# Redesigning a minibinder against a MarR family regulator

The target is a DNA-binding MarR family transcriptional regulator from Burkholderiales.

Target sequence: MPNPKTDPPAVQPQSEHIDQSHLIGSVGYCCLQAYLEIVPNIRKQLAKLQLRPVEYTVLSLINSNPLINQKRLGQTIRVSPPNLATLLDRMQSDGLIDRQRNPNDRRSQILALTPKGQETCRKAENVAAKADITPTLTDAEREQLTRLLIKVFHP

Starting binder: DEEKEELAEWFLEKLQKRYGKEDDKFKAKLDGDYLYIKDKNGKVKFEINLSDEEAVAIERYNF

Co-folded model of the target and the binder:
Amino acid sequence: MPNPKTDPPAVQPQSEHIDQSHLIGSVGYCCLQAYLEIVPNIRKQLAKLQLRPVEYTVLSLINSNPLINQKRLGQTIRVSPPNLATLLDRMQSDGLIDRQRNPNDRRSQILALTPKGQETCRKAENVAAKADITPTLTDAEREQLTRLLIKVFHP
Amino acid sequence: DEEKEELAEWFLEKLQKRYGKEDDKFKAKLDGDYLYIKDKNGKVKFEINLSDEEAVAIERYNF
Repeated sequence: MPNPKTDPPAVQPQSEHIDQSHLIGSVGYCCLQAYLEIVPNIRKQLAKLQLRPVEYTVLSLINSNPLINQKRLGQTIRVSPPNLATLLDRMQSDGLIDRQRNPNDRRSQILALTPKGQETCRKAENVAAKADITPTLTDAEREQLTRLLIKVFHP
Repeated sequence: DEEKEELAEWFLEKLQKRYGKEDDKFKAKLDGDYLYIKDKNGKVKFEINLSDEEAVAIERYNF
């Protein structure tokens, strides 16, 4: 007769699996689960450069869109005006960006990277690209996935 | 209520650590569902509707 204390347990994990079949048909659920799987490593690696993901996003958007105004930036990253102002004040204090006031509309401040900001952005692009790992996907699958996701938010 | 106060303390701690200065301690003020975090001069440095679960999630991931 088997002895429960000394016998290895039966295949317990297989008998207690979580059925997600009704959830995995949802794009929203899958996007949340994929984000939670991918982004923590990106956040961890950017922190080595003293950057949060949103700060890297701001650097990248300014680098690719010279003279972007603050209003358009905030709308793009979905950050409220006072929260964005606080973020940009810090980045300017750190010497990463320059801001030019628009005397007719203060929310339309013009943004540019300093030379330090350009170098930091280049380092962060390299770090973020290396940290954005999806080891279960081929390069073709990765490209297809991002192409499909872009259709959802930038049709 | 207790969940809003815990969130307010969390945001205050994170904002103070990231954006605060030794001589500029931020203060949190709850007005209904809205959290305002202000510097020593009363300038709003951060605001969020704590009942807006998506906005809260976005801002938490931003820290």

Every structure and binding outcome here is computed, and none has been measured.

## Round 1: R18Y/E54K/N62Y

R18, on the binder's first helix, forms a salt bridge with target E55, hydrogen-bonds to Q50 and R90, and rests on R52, close to both arginines' positive charges. On the binder's second helix, E54 has no regular partner, while N62 touches target V54 and bonds through its backbone to R52.

Against this target, R18Y/E54K/N62Y is predicted to be strongly unfavorable. The variant has no reliable placement, so there are no new contacts to explain why. The starting binder remains the template, the design we build on.

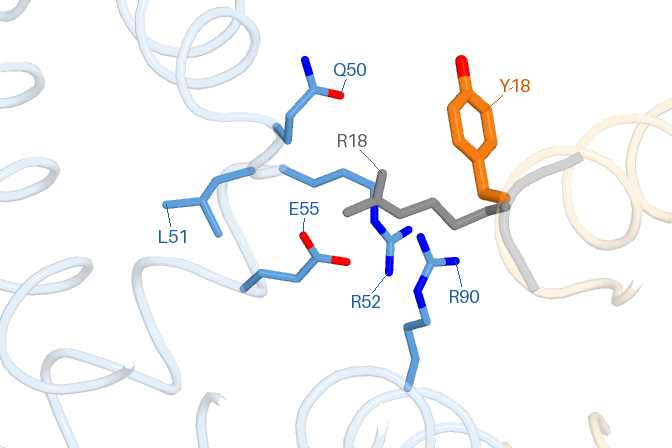
R18Y overlaid on the earlier pose near target Q50, R52, E55 and R90, with the old side chain gray, the new one orange and the target blue. Each close-up shows one of several predicted models, with close polar atoms joined by dashes; some don't hold up in repeat predictions, and the text doesn't count them.

## Round 2: L15M/R18Y/N62Y

The same tyrosines replace R18, beside target R52, and N62, beside target V54. This time the third change is at L15, a first-helix residue with no lasting target contact.

The bottom line on L15M/R18Y/N62Y is improved predicted binding, and it becomes the template. Y62 spreads over target V54, I77 and V79, a hydrophobic patch that probably suits a ring better than an amide. Y18 gives up the salt bridge but still lies on target R52 and bonds to R90, without crowding them with positive charge. M15 just grazes target T86. Both tyrosines were also present in round 1, so their context evidently matters.

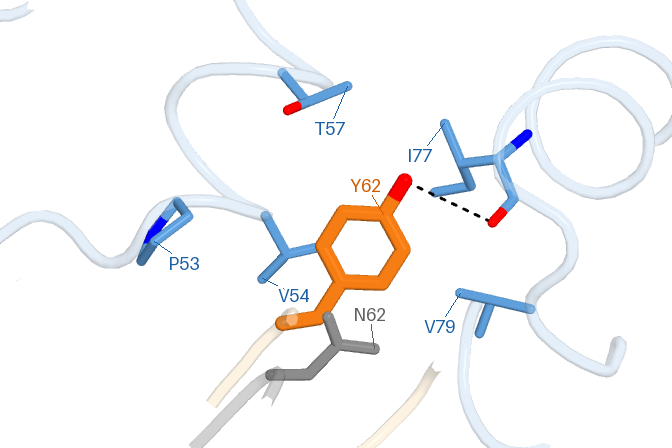
N62Y beside target P53, V54, T57, I77 and V79.

## Round 3: K29E/I58V

K29, on the binder's first strand, does not steadily engage the target. I58, on the second helix, leans against target R78.

The binder with K29E/I58V is a stronger predicted hit than the template, and both changes carry forward. E29 stays out of contact, V58 brushes target I77 and R78, and the backbone of binder F63 gains a hydrogen bond to target R43. The smaller valine may let the helix settle differently, but neither change is tested alone.

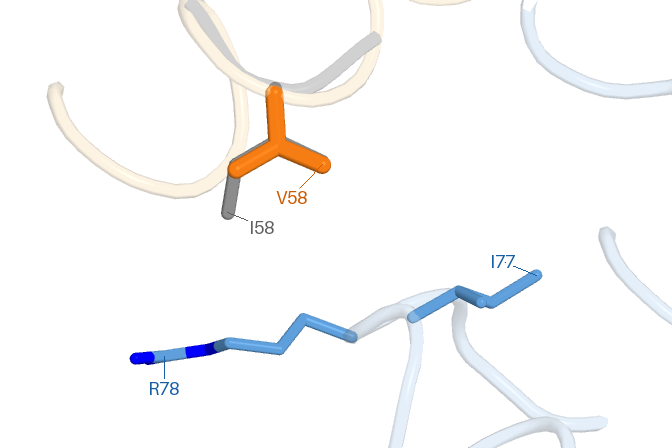
I58V beside target I77 and R78.

## Round 4: E54D/Y61W

In this template, E54 lies against target R78 and forms a salt bridge with it. Y61, farther along the binder's second helix, nestles against target Y35, V39 and P53, with its backbone bonded to R43.

E54D/Y61W is expected to weaken binding sharply and is dropped. No dependable pose emerges. Aspartate has less reach than glutamate, and tryptophan may be too bulky for the tyrosine's site, so either could contribute.

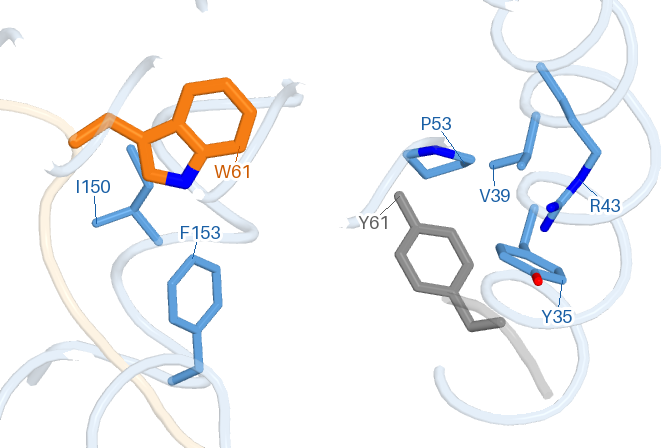
Y61W overlaid on the earlier pose near target Y35, V39, R43 and P53.

## Round 5: E54K/E59Q/Y62K

All three changes fall on the second helix. E54 pairs with target R78, and E59 hydrogen-bonds to target N83. Y62 covers the hydrophobic patch and bonds to the backbone of target I77.

For the E54K/E59Q/Y62K variant, modelled binding is far weaker than the template's. It cannot be placed with confidence. A charged lysine on a nonpolar patch is a plausible cause, though the helix also loses two acids.

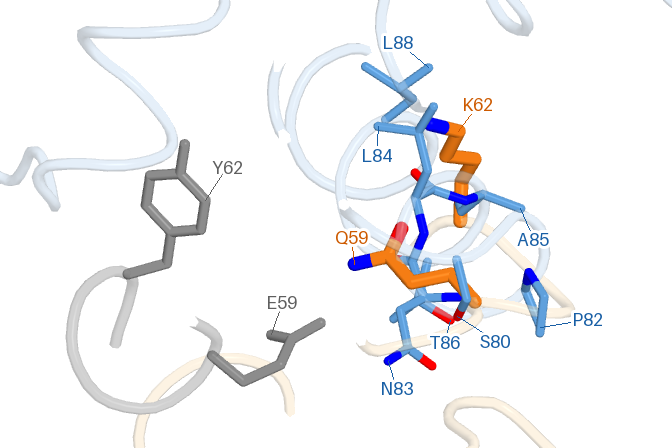
Y62K and E59Q overlaid on the earlier pose, with target S80, P82, N83 and T86.

## Round 6: E54N/Y61S

Asparagine removes the charge that E54 offers target R78. Serine removes the ring that Y61 sets against target Y35, V39 and P53.

The prediction for E54N/Y61S against the target is very unfavorable, and the template stands. The binding geometry is unresolved, but I suspect serine is too small to cover the surface that tyrosine buries.

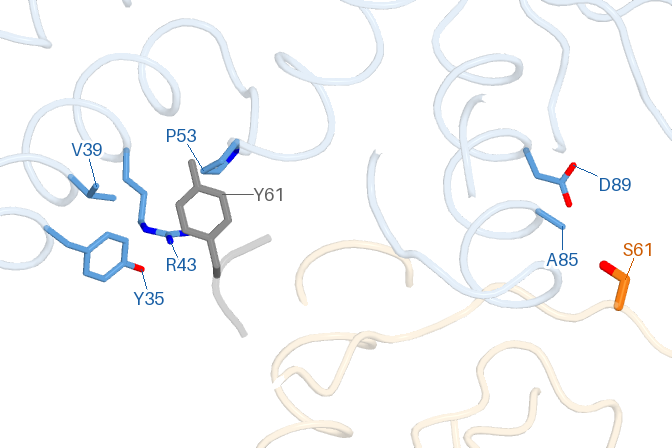
Y61S overlaid on the earlier pose, with target Y35, V39, R43 and P53.

## Round 7: E54K/F63L

E54, the partner of target R78, reverses its charge. F63, the binder's last residue, reaches target R43 through its backbone.

The verdict on E54K/F63L is much poorer predicted binding. No convincing complex forms. Leucine could in principle make the same backbone bond, so the contact at position 63 does not explain the loss, and the two changes cannot be separated.

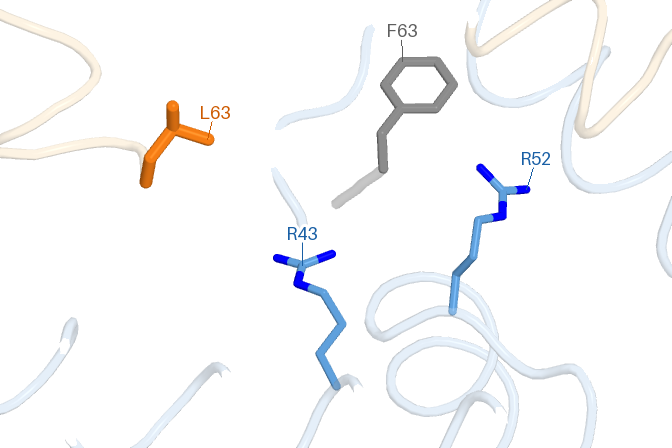
F63L overlaid on the earlier pose near target R43 and R52.

## Round 8: Y19W/E47L

Y19, on the first helix, sits among target R52, T86, L87 and R90 and hydrogen-bonds to R52. E47, on the binder's third strand, touches target P82 and bonds through its backbone to N83.

With Y19W/E47L, the binder is a far weaker hit than the template in the prediction. Its position on the target is uncertain. Tryptophan may fit poorly where tyrosine supplies both close packing and a hydroxyl, although the leucine could also be responsible.

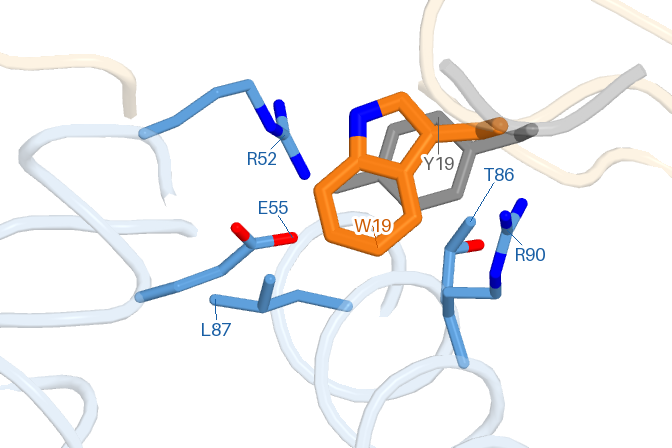
Y19W overlaid on the earlier pose among target R52, E55, T86, L87 and R90.

## Round 9: M15I/Y62R

M15 only skims target T86, whereas Y62 lies across target V54, I77 and V79.

M15I/Y62R is expected to weaken binding greatly, so it is set aside. There is no trustworthy pose to inspect. Arginine, like lysine earlier, brings charge to a hydrophobic surface, and the beta-branched isoleucine might disturb the first helix.

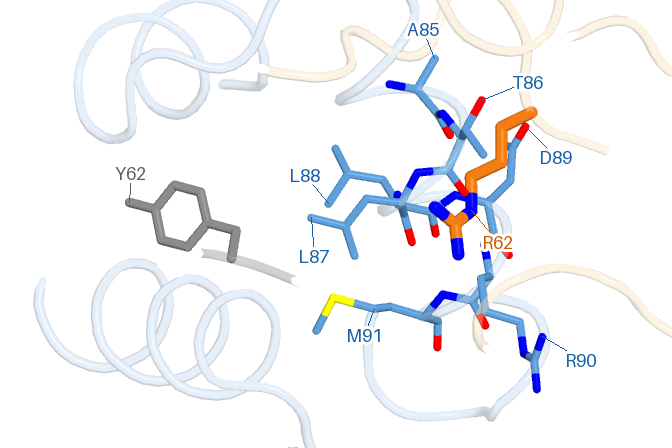
Y62R overlaid on the earlier pose, with target residues A85 through M91.

## Round 10: Y18D/Y19W

These neighboring binder tyrosines both contact target R52 and R90, and Y19 also reaches target T86 and L87.

Here it is the Y18D/Y19W variant under test, and its computed binding falls far below the template's. It finds no well-defined pose. An aspartate near two arginines looks attractive on paper, but any attraction apparently fails to offset replacing both tyrosines. Y19W is shared with round 8, which makes it a suspect.

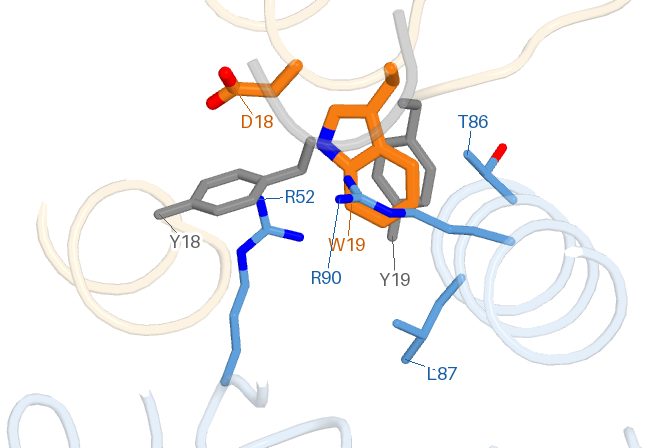
Y19W and Y18D with target R52, T86, L87 and R90.

## Round 11: K45L/E47H/Y62I

On the third strand, K45 rests on target T86 and bonds to it through the binder backbone, while E47 meets target P82 and N83. Y62 occupies the hydrophobic patch.

On this target, K45L/E47H/Y62I is computed to be highly unfavorable. No clear interface remains to be read. Isoleucine is hydrophobic but lacks tyrosine's reach and hydroxyl, and the strand changes may also unsettle the backbone bonds.

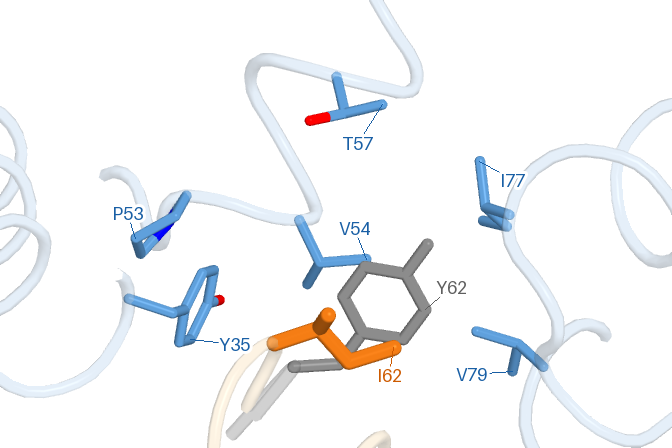
Y62I with target Y35, P53, V54, T57, I77 and V79.

## Round 12: E54K/Y62F

E54 forms the salt bridge to target R78. Y62 packs against the hydrophobic patch and hydrogen-bonds to the main chain of target I77.

The upshot for E54K/Y62F is much poorer modelled binding. The pose is again unreliable. Phenylalanine keeps the ring but cannot make the hydroxyl's bond, which suggests that bond matters, though the accompanying E54K prevents a firm conclusion.

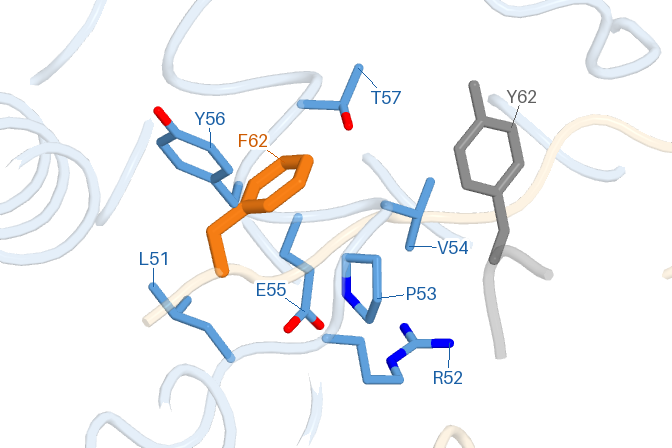
Y62F overlaid on the earlier pose, with target R52, P53, V54 and T57.

## Round 13: M15R/K45E/E47D

M15 lightly and K45 more closely contact target T86. E47 sits against target P82 and bonds to N83.

The binder carrying M15R/K45E/E47D is predicted to be a much weaker hit than the template. It has no settled placement. E45 might be repelled by target D89, which paired with K45 in the starting design, and arginine may be hard to accommodate at binder position 15.

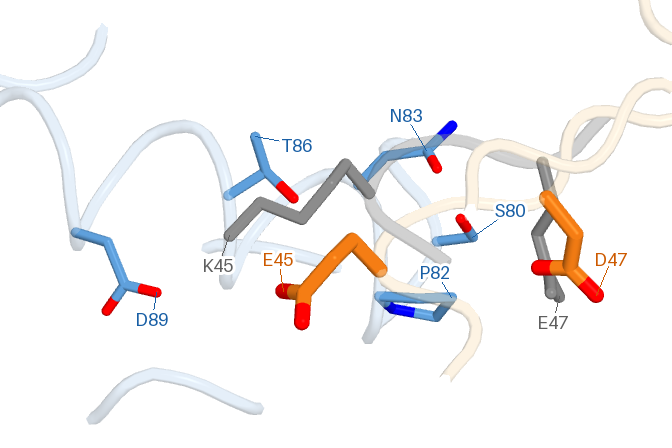
E47D and K45E overlaid on the earlier pose near target P82, N83, T86 and D89.

## Round 14: Y19Q/E54H/F63Q

Three separate sites are involved: Y19 among target R52, T86, L87 and R90, E54 at target R78, and F63 at target R43.

Y19Q/E54H/F63Q is expected to weaken binding severely. Without a credible pose I can only infer a cause. Y19 has the broadest packing of the three, and glutamine can offer a hydrogen bond but no aromatic face.

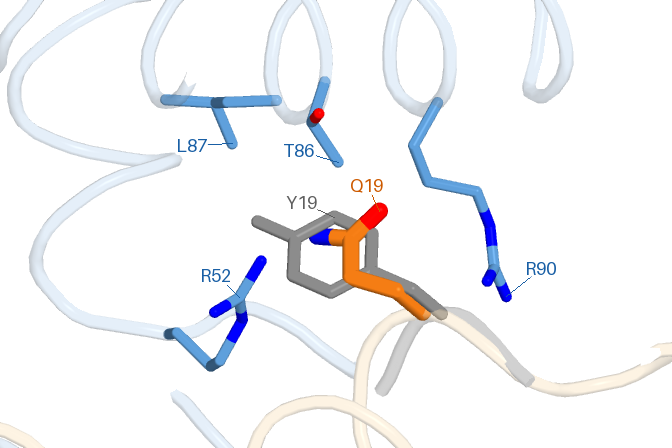
Y19Q overlaid on the earlier pose among target R52, T86, L87 and R90.

## Round 15: M15L/F46I

M15, at the edge of target T86, returns to the original leucine. F46, on the binder's third strand, presses against target N83.

For M15L/F46I, predicted binding to the target is far weaker than the template's. The complex is poorly defined, and these modest contacts hardly explain so large a loss. Both side chains may help pack the binder itself.

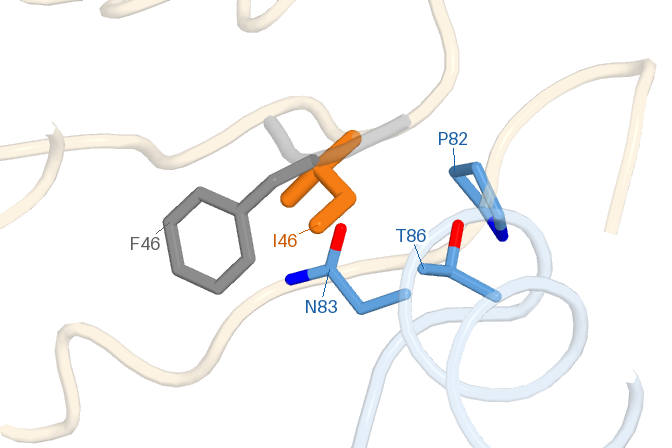
F46I overlaid on the earlier pose near target P82, N83 and T86.

## Round 16: E53P/E54K

E53, near the start of the second helix, has no persistent target contact. Its neighbor E54 holds the salt bridge to target R78.

Against the target, E53P/E54K is predicted to be favorable, and it becomes the template. The contacts do not explain the gain: P53 stays off the interface, and K54 puts a positive charge near target R78. Proline often suits a helix's first turn and may steady this one. The salt bridge is evidently dispensable here, so the losses in earlier rounds containing E54K cannot simply be blamed on charge reversal.

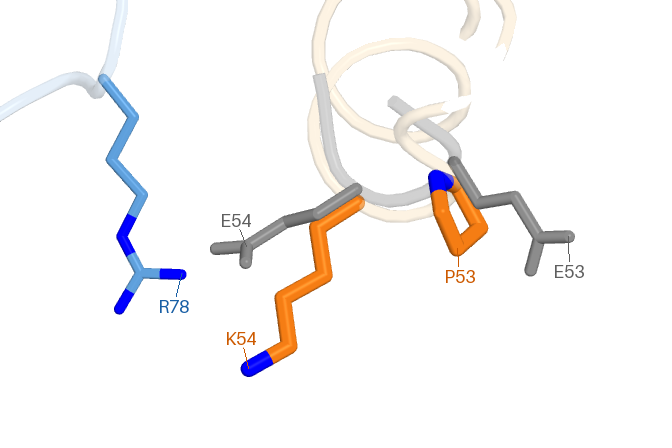
E54K and E53P beside target R78.

## Round 17: Y61S/Y62K

Both second-helix tyrosines change. Y61 contacts target Y35, V39, R43 and P53, and Y62 contacts target V54, I77 and V79.

The bottom line on Y61S/Y62K is far poorer predicted binding, and the template is kept. The binder shifts, and neither S61 nor K62 keeps a steady hold on the target. The two rings probably anchor this helix together.

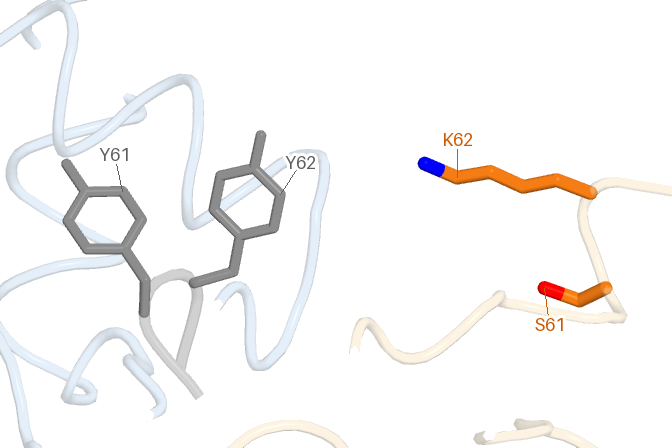
Y62K and Y61S, with the earlier binder laid onto the new pose.

## Round 18: Y18S/F46L/Y62V

Y18 rests on target R52 and bonds through its backbone to R90. F46 touches target N83, and Y62 spans the hydrophobic patch.

The binder with Y18S/F46L/Y62V is a far weaker predicted hit than the template and is discarded. S18 keeps the backbone bond but loses the packing, while L46 still touches target N83. V62 contacts target V54 and R52, much as the original asparagine did, but misses I77 and V79. Binder Y61 also loses target V39.

Elsewhere, K45 regains its salt bridge to target D89, E59 packs against target N83, and K54 no longer sits close to target R78. These apparently do not make up for the lost aromatic packing.

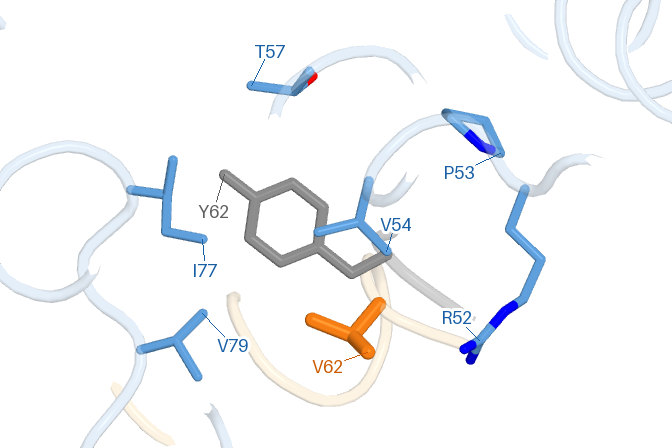
Y62V with target R52, P53, V54, T57, I77 and V79.

## The final design: L15M/R18Y/K29E/E53P/E54K/I58V/N62Y

The best design is the round 16 template, which also carries the changes from rounds 2 and 3. Its interface is confidently modelled, and its predicted binding is far better than the starting binder's.

Final binder: DEEKEELAEWFLEKMQKYYGKEDDKFKAELDGDYLYIKDKNGKVKFEINLSDPKAVAVERYYF

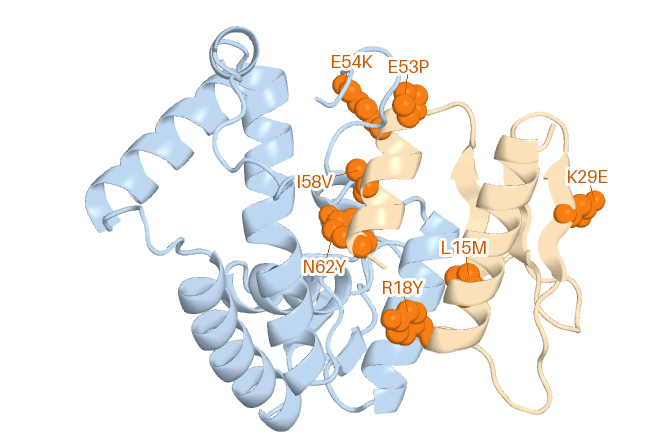
The whole final complex, with the target pale blue, the binder pale orange and the side chains that differ from the start as orange spheres.

## What this target wants from a binder

The predictions favor two pairs of tyrosines. On the first helix, Y18 and Y19 present uncharged rings to the region around target R52 and R90, with Y19 extending to target T86 and L87. On the second, Y61 covers target Y35, V39 and P53, while Y62 spans target V54, I77 and V79 and bonds to the I77 backbone. Tyrosine seems to suit this mix of nonpolar surface and hydrogen-bond partners.

Binder K45, F46, E47 and E59 complete the interface at target P82, N83 and T86, partly through backbone bonds, and the predictions favor leaving them intact. They also favor keeping M15, E29, P53 and V58, which make little or no contact and were never tested singly. Position 54 need not be acidic, although lysine appears in an improved design only alongside P53.

The predictions argue against shrinking or charging the four tyrosine sites, placing tryptophan at 19 or 61, or assuming that any hydrophobic residue will serve at 62. Each warning comes from combined changes, but together they suggest that preserving aromatic packing matters more on this surface than adding salt bridges.